# Design review: a helical minibinder against RuvC

The starting design was a 67-residue minibinder whose two helices lay against a mostly helical face of the target, the crossover junction endodeoxyribonuclease RuvC from Gammaproteobacteria. Every structure and binding outcome here was computed, and nothing was measured experimentally.

Target sequence: MAVILGVDPGSKITGYGIIKYCHHKITYITSQKIILNKYIFNERLKNIYSYTKSIIFEFNPKYFVIEKVFFYKNASSALKLNQASCAAILAAINSNISVFEYTSSKIKKLISGNGRSKKLKIKNRVCKILNLSCKNIQIDESDALAAAITHCFYI

Starting binder sequence: GDDDDDDDDDKKAKQEAKILKEFQKFPEALRKLIAAQKKNPNSPEFRKALRKAEKAFEKLYKALKAS

Structure prediction before any mutation:
């Protein structure tokens, strides 16, 4: 039995998804998001770090799973997304949680069978896997849950 | 005067260069930290990598706050 935290990093919205994996069964625990766009950027990073630590404290996951961020040296938006991802990862490592990264194409391929699937298809597949009504799940939450589900295929 | 304008532009350019430098350093420190955790999370090397990543985060936060 393993509790798995998935994270969809974003400088404006960061998603969190928590599942349980036991005997090849994947069970939904919860999903959440934090809305950061009203904060200046340094405060967004502090909030991501603090919230990630608090969710780890509450749910005590064995694994922290995050989408691997694609590195472009000169892209301003990519640099901001990198910082958001790094703040979440630092919180996990400071909490002694093992960190795992998967590319977007790997997550999409495992969830839907196609590495280039659109976000709505990924959301629908996540909801089917977890037996959830998609009306209650936001895109950032389903992306975080998708990352967590992906790790189940490797443990 | 022009000296005042040049001094202000110089300060802003230096601060922006500092922010860009810290934007690049934090992810680099995190990549090394992740690798160190995978290798041996109980090692002195891991603890050193963790302190460096924490310092990089603090420097980035301060640089952004000052801007």
């Amino acid at each position: 039995m393993a509790v798995i935290l998935g994270v969809d990093p974003g400088s404006k919205i960061t998603g969190y998804g928590i599942i349980k994996y036991c005997h090849h069964k994947i069970t939904y625990i919860t999903s959440q998001k934090i809305i950061l766009n009203k904060y200046i950027f340094n405060e967004r990073l502090k909030n991501i770090y603090s919230y990630t630590k608090s969710i780890i404290f509450e749910f005590n996951p064995k694994y922290f799973v995050i989408e691997k961020v694609f590195f472009y040296k000169n892209a301003s938006s990519a640099l901001k997304l990198n910082q958001a991802s790094c703040a979440a990862i630092l919180a996990a490592i400071n909490s002694n949680i093992s960190v795992f990264e998967y590319t977007s194409s790997k997550i999409k391929k495992l969830i839907s069978g196609n590495g280039r699937s659109k976000k709505l298809k990924i959301k629908n597949r996540v909801c089917k896997i977890l037996n959830l009504s998609c009306k209650n799940i936001q895109i950032d939450e389903s992306d975080a849950l998708a990352a967590a589900i992906t790790h189940c295929f490797y443990i | 005067g022009d000296d005042d304008d040049d001094d202000d532009d110089d300060k802003k350019a230096k601060q922006e260069a500092k922010i860009l430098k810290e934007f690049q350093k934090f992810p680099e420190a995190l990549r090394k930290l992740i690798a160190a955790q995978k290798k041996n999370p109980n090692s002195p090397e891991f603890r050193k990598a963790l302190r460096k990543a924490e310092k990089a985060f603090e420097k980035l936060y301060k640089a952004l706050k000052a801007s």

The binder's first helix ran along the target from L79 to I93, presenting F23, F26, P27, L30, L33 and I34, while its Q37 reached the target backbone at I97 and V99. On the second helix, F46 and E54 met target I93 and N94, and F57, L60, Y61 and L64 covered the target stretch from F41 to Y49.

Each candidate was made from, and compared with, the best design so far, called the template. Mutations always refer to binder residues.

## P44→K

P44, at the start of the second helix, had no lasting contact with the target. With lysine there, predicted affinity decreased sharply, and the binder could not be placed reliably. Contacts do not explain this, though proline often favors the first turn of a helix and may have helped set the binder's shape.

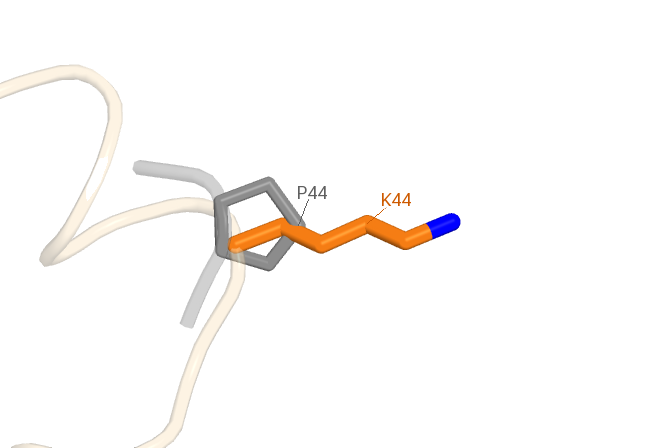
P44→K, with no target residue near enough to draw; close-ups show the old side chain in gray, the new in orange and target residues in blue. Dashes in these pictures mark polar contacts in a single prediction; the discussion ignores those that don't recur across predictions.

## A53→L

A53, on the second helix, only grazed target L90. Leucine caused a large decrease in predicted affinity and left the binding mode uncertain. The larger, branched side chain probably lacked room where alanine had fitted.

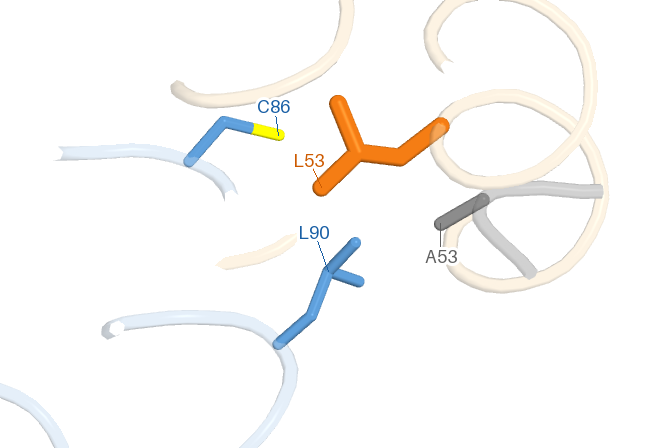
A53→L beside target C86 and L90.

## F26→I

F26, on the first helix, rested on target C86, A87 and L90. Predicted affinity fell steeply with isoleucine, and no dependable complex emerged. Both residues are hydrophobic, so the broad ring itself likely mattered for covering the small C86 and A87 side chains.

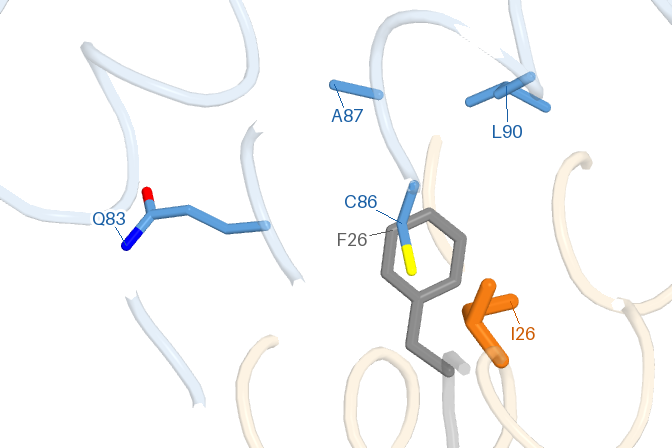
F26→I with target Q83, C86, A87 and L90.

## D3→G and L60→Y

D3 lay in the acidic N-terminal stretch, without steady target contact, while L60 sat against target L45 and Q83. The pair greatly decreased predicted affinity, leaving the binder's position unresolved. Crowding by tyrosine is plausible, but neither mutation was tested alone.

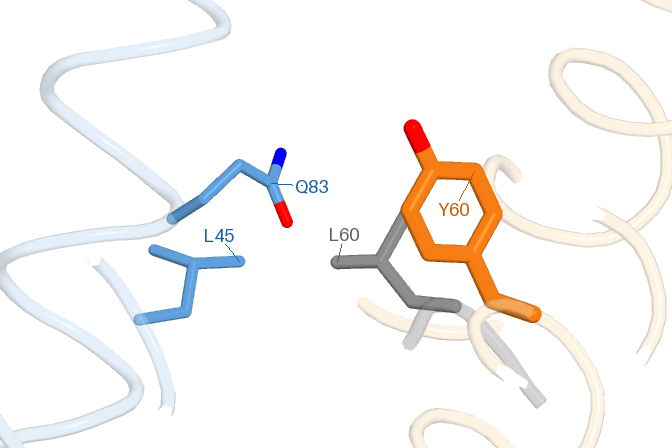
L60→Y, laid onto the template's pose, near target L45 and Q83.

## P27→I and L33→Y

On the first helix, P27 touched target F71, Q83 and C86, and L33 touched target I93. This candidate's predicted affinity was far lower, with no trustworthy placement. Removing proline could have altered the helix, or tyrosine could have been too bulky beside I93; the two effects could not be separated.

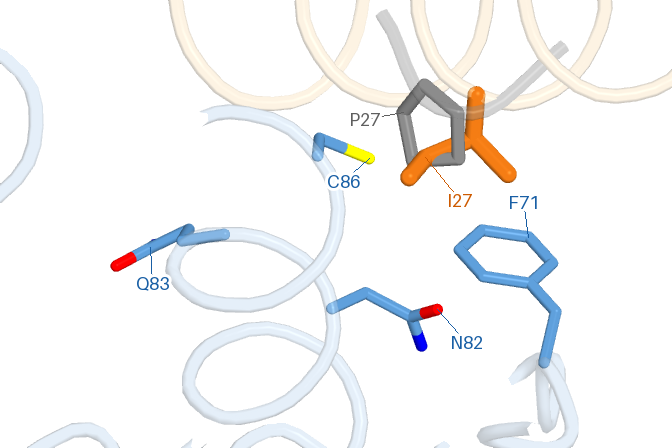
P27→I with target F71, N82, Q83 and C86.

## L64→F

Near the binder's C-terminus, L64 leaned on target F41 and N42. Phenylalanine decreased predicted affinity severely, and the modelled arrangement became unreliable. A rigid ring perhaps could not settle into the space that leucine filled, even beside an aromatic partner.

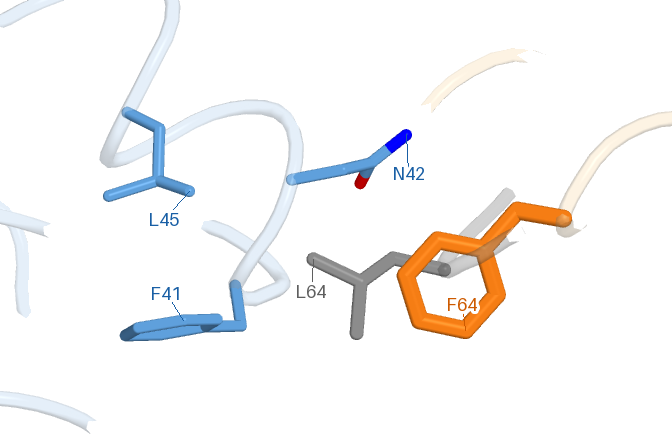
L64→F, laid onto the template's pose, near target F41, N42 and L45.

## Q37→K

Q37, late in the first helix, lay against target I93 and hydrogen-bonded to the target backbone at I97 and V99. The mutation brought a large decrease in predicted affinity. Lysine kept the I93 contact and the I97 bond but lost the bond to V99. The cost may have come from placing a positive charge in a partly sheltered site that had held a neutral amide.

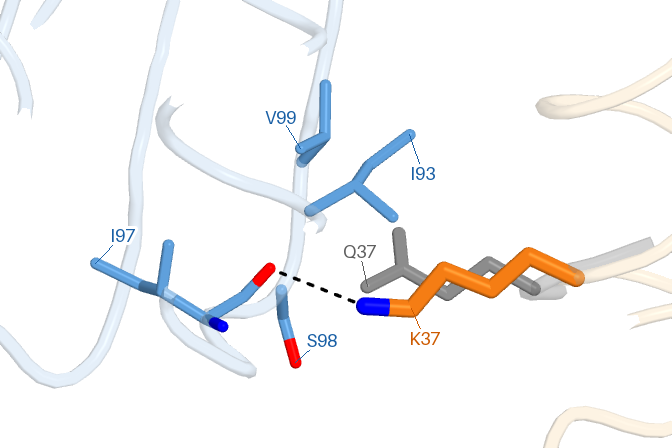
Q37→K with target I93, I97, S98 and V99.

## F57→H

F57 reached from the second helix to target L45, Y49, A87 and L90, bridging two target helices. With histidine, predicted affinity dropped heavily and no clear binding mode remained. A smaller, polar ring was probably a poor match for this hydrophobic groove.

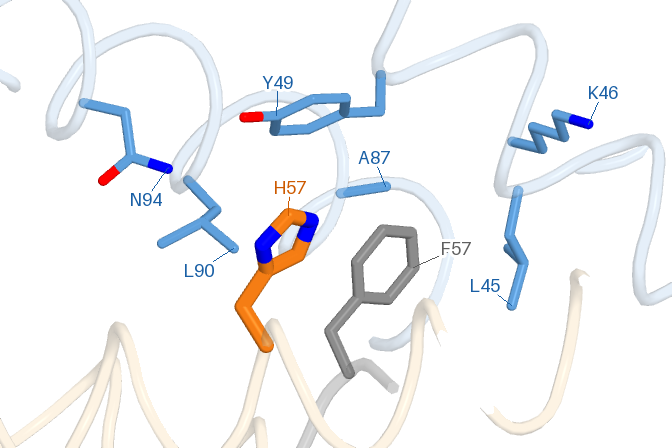
F57→H among target L45, K46, Y49, A87, L90 and N94.

## F23→E

F23, on the first helix, contacted target F41, L79 and Q83 and made a backbone hydrogen bond with Q83. Predicted affinity increased with glutamate, and this candidate became the template. E23 kept the bond and the contact with Q83 but gave up F41 and L79. The contacts alone do not explain the gain. The site may be exposed enough to prefer a charged residue, perhaps helped by nearby target K80, although no salt bridge was seen.

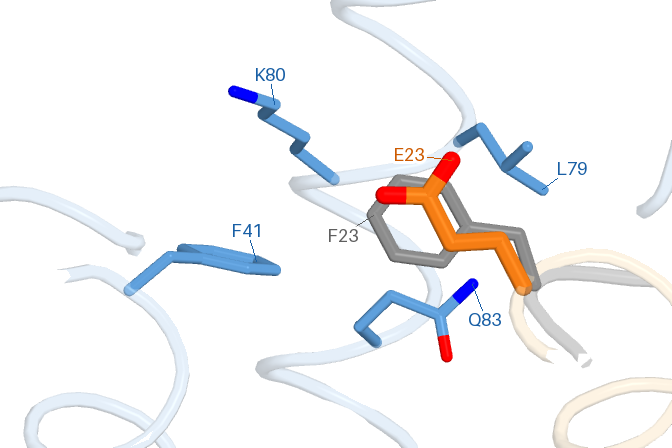
F23→E with target F41, L79, K80 and Q83.

## F57→I

In the template, now carrying E23, F57 was still the residue serving the groove at target L45, Y49, A87 and L90. Isoleucine produced a steep decrease in predicted affinity and an ill-defined complex. Taken with the histidine result, this suggested that the groove needed both phenylalanine's reach and its nonpolar surface.

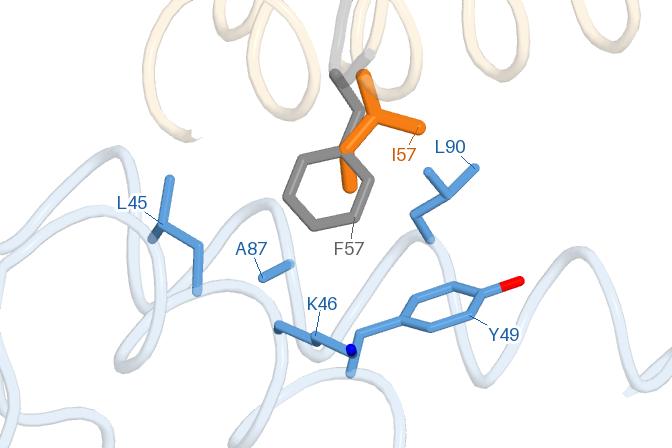
F57→I among target L45, K46, Y49, A87 and L90.

## F57→I and Y61→H

This candidate paired the same groove mutation with a change at Y61, which lay against target N42 and K46 and hydrogen-bonded to target E43. Predicted affinity again decreased greatly, without a credible placement. F57→I had done as much alone, so little could be learned about Y61 except that histidine offered no rescue.

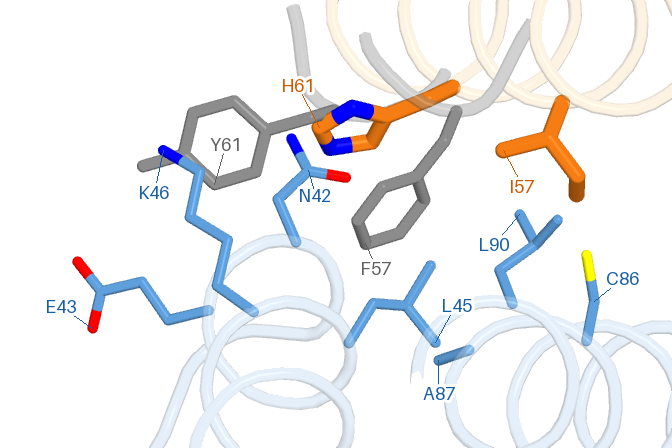
F57→I and Y61→H with target N42, E43, L45, K46, C86, A87 and L90.

## R31→K and I34→R

On the first helix, R31 made no persistent target contact, and I34 touched target I89. Together the mutations decreased predicted affinity. K31 stayed free, while R34 kept I89 and formed a salt bridge with target E101. Binder E54 gained contact with target L90, but Q37 lost its bond to the target's V99 backbone. The salt bridge may not have repaid the loss of a compact hydrophobic residue and the disturbance nearby, though neither mutation was isolated.

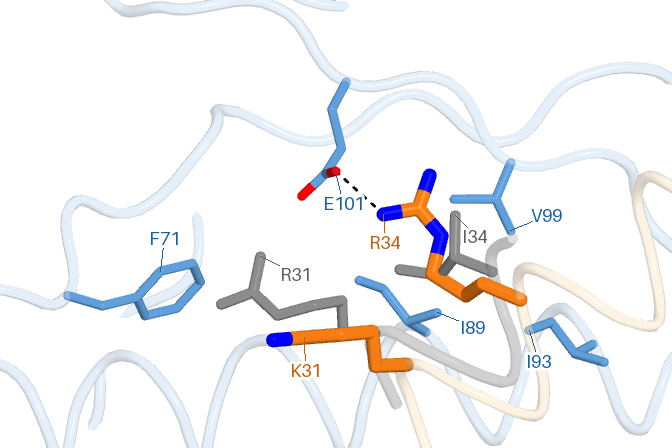
I34→R and R31→K with target F71, I89, I93, V99 and E101.

## F26→L and F46→L

F26 covered target C86, A87 and L90, and F46, early in the second helix, met target I93. Replacing both rings led to a large decrease in predicted affinity and an uncertain complex. This agreed with the earlier sign that position 26 needed a ring, but F46→L may also have contributed.

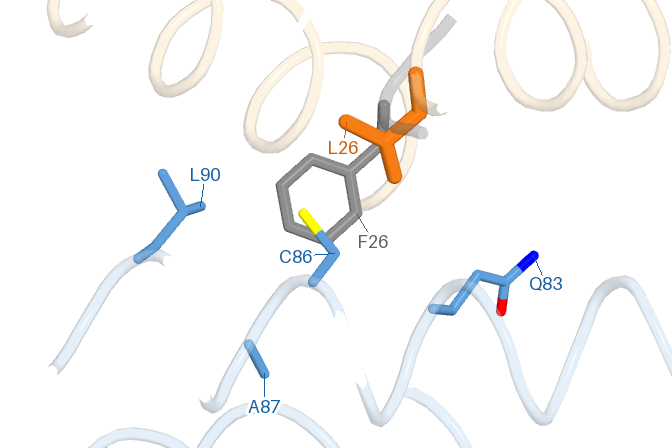
F26→L with target Q83, C86, A87 and L90.

## K65→E

K65, at the end of the second helix, only brushed target N42. Reversing its charge left predicted affinity essentially unchanged, and the template was retained. E65 brushed N42 in the same way, and binder P27 picked up target N82. Position 65 was probably too peripheral for its charge to matter.

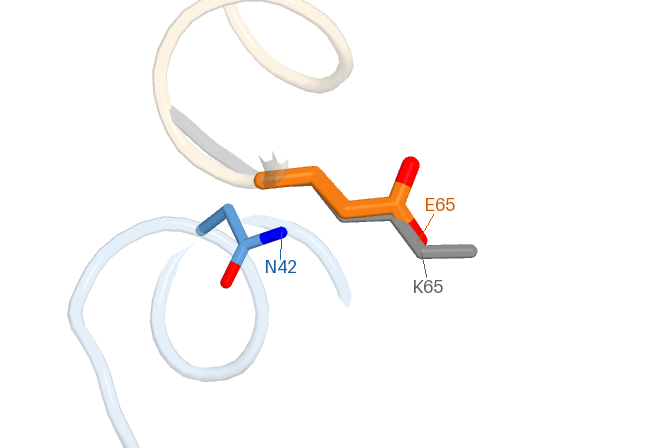
K65→E beside target N42.

## L30→V and K62→N

L30, on the first helix, nestled against target C86, I89 and L90; K62, on the second, had no regular target contact. Predicted affinity increased, and both mutations joined E23 in the template. V30 kept C86 and I89 but no longer reached L90, and N62 stayed off the interface. Elsewhere, binder P27 gained target N82 and binder E54 gained target L90. The smaller valine may have let the helices settle more comfortably, but those added contacts had also appeared in candidates with no gain, and the credit belonged to the pair.

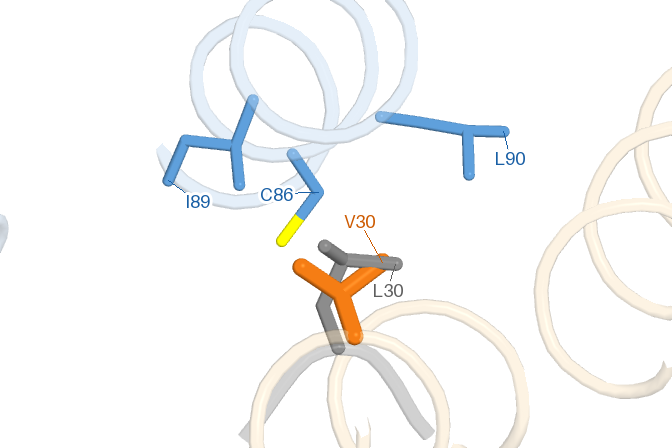
L30→V with target C86, I89 and L90.

## K12→R

K12, early in the first helix, did not engage the target. Predicted affinity held steady with arginine, and the mutation was not kept. R12 also stayed clear, consistent with a charge-preserving swap away from the interface.

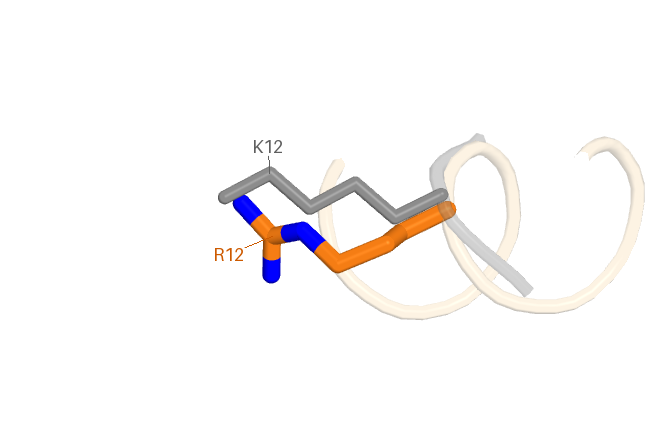
K12→R, with no target residue close enough to draw.

## Q37→H

The template's Q37 still touched target I93 and bonded to the target backbone at I97 and V99. Histidine made no appreciable difference to predicted affinity, so glutamine stayed. H37 retained I93 and exchanged the backbone bonds for a hydrogen bond to target N96. Those particular bonds were thus apparently replaceable, which made lysine's charge or shape a likelier cause of its penalty than the missing V99 bond alone.

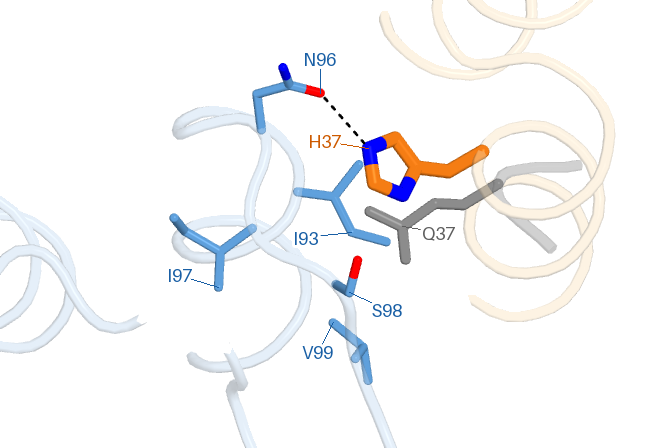
Q37→H with target I93, N96, I97, S98 and V99.

## P27→F

By this point P27 contacted target N82 and C86. Predicted affinity was about the same with phenylalanine, and the template stood. F27 kept those partners and added target F71, so extra aromatic contact here brought no evident benefit. Proline was apparently dispensable in this template, which argued against its removal alone explaining the P27→I and L33→Y result.

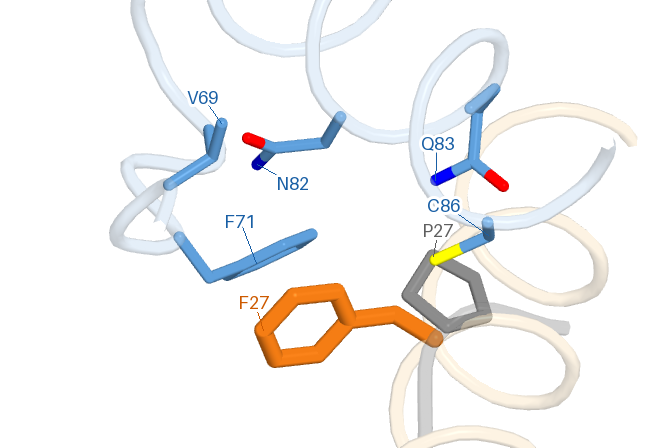
P27→F with target V69, F71, N82, Q83 and C86.

## The final design

The best design carried F23→E, L30→V and K62→N, and its predicted affinity was higher than the starting design's. Its interface was modelled with confidence, with E23 now touching target L79 as well as Q83.

Final binder sequence: GDDDDDDDDDKKAKQEAKILKEEQKFPEAVRKLIAAQKKNPNSPEFRKALRKAEKAFEKLYNALKAS

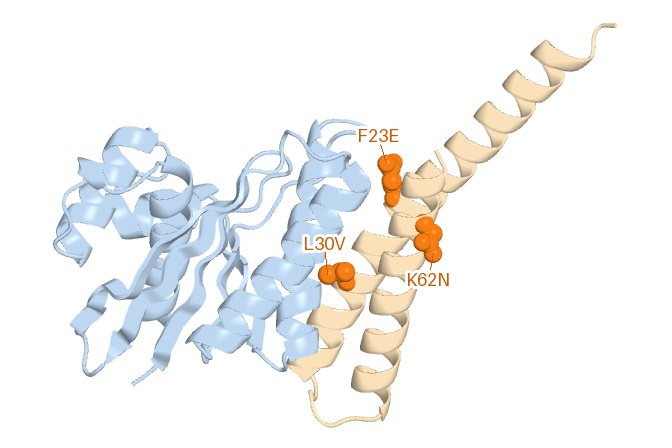
The whole final complex, with the target in pale blue, the binder in pale orange and side chains that differ from the start as orange spheres.

## What this target wants from a binder

The predictions favored phenylalanine at binder positions 26 and 57, covering the hydrophobic surface of target L45, Y49, C86, A87 and L90. Smaller replacements fared very badly at both. Around these anchors, they favored modest side chains: alanine at 53, leucine at 64 and, on the evidence of paired mutations only, valine at 30 and leucine at 33 and 60. I34 against target I89, F46 against I93, E54 bonded to N94 and Y61 bonded to E43 completed the modelled interface, though none was tested alone.

At the edges, the predictions favored glutamate over phenylalanine at 23, beside target Q83, and a largely uncharged hydrogen-bonding residue, glutamine or histidine, at 37. Positions 12, 27 and 65 tolerated the single mutations tried. The predictions argued against shrinking the aromatic anchors, enlarging residues 53 or 64, putting lysine at 37, or assuming that P44 was free to change because it did not touch the target. An added salt bridge or aromatic contact was not enough by itself to signal higher predicted affinity.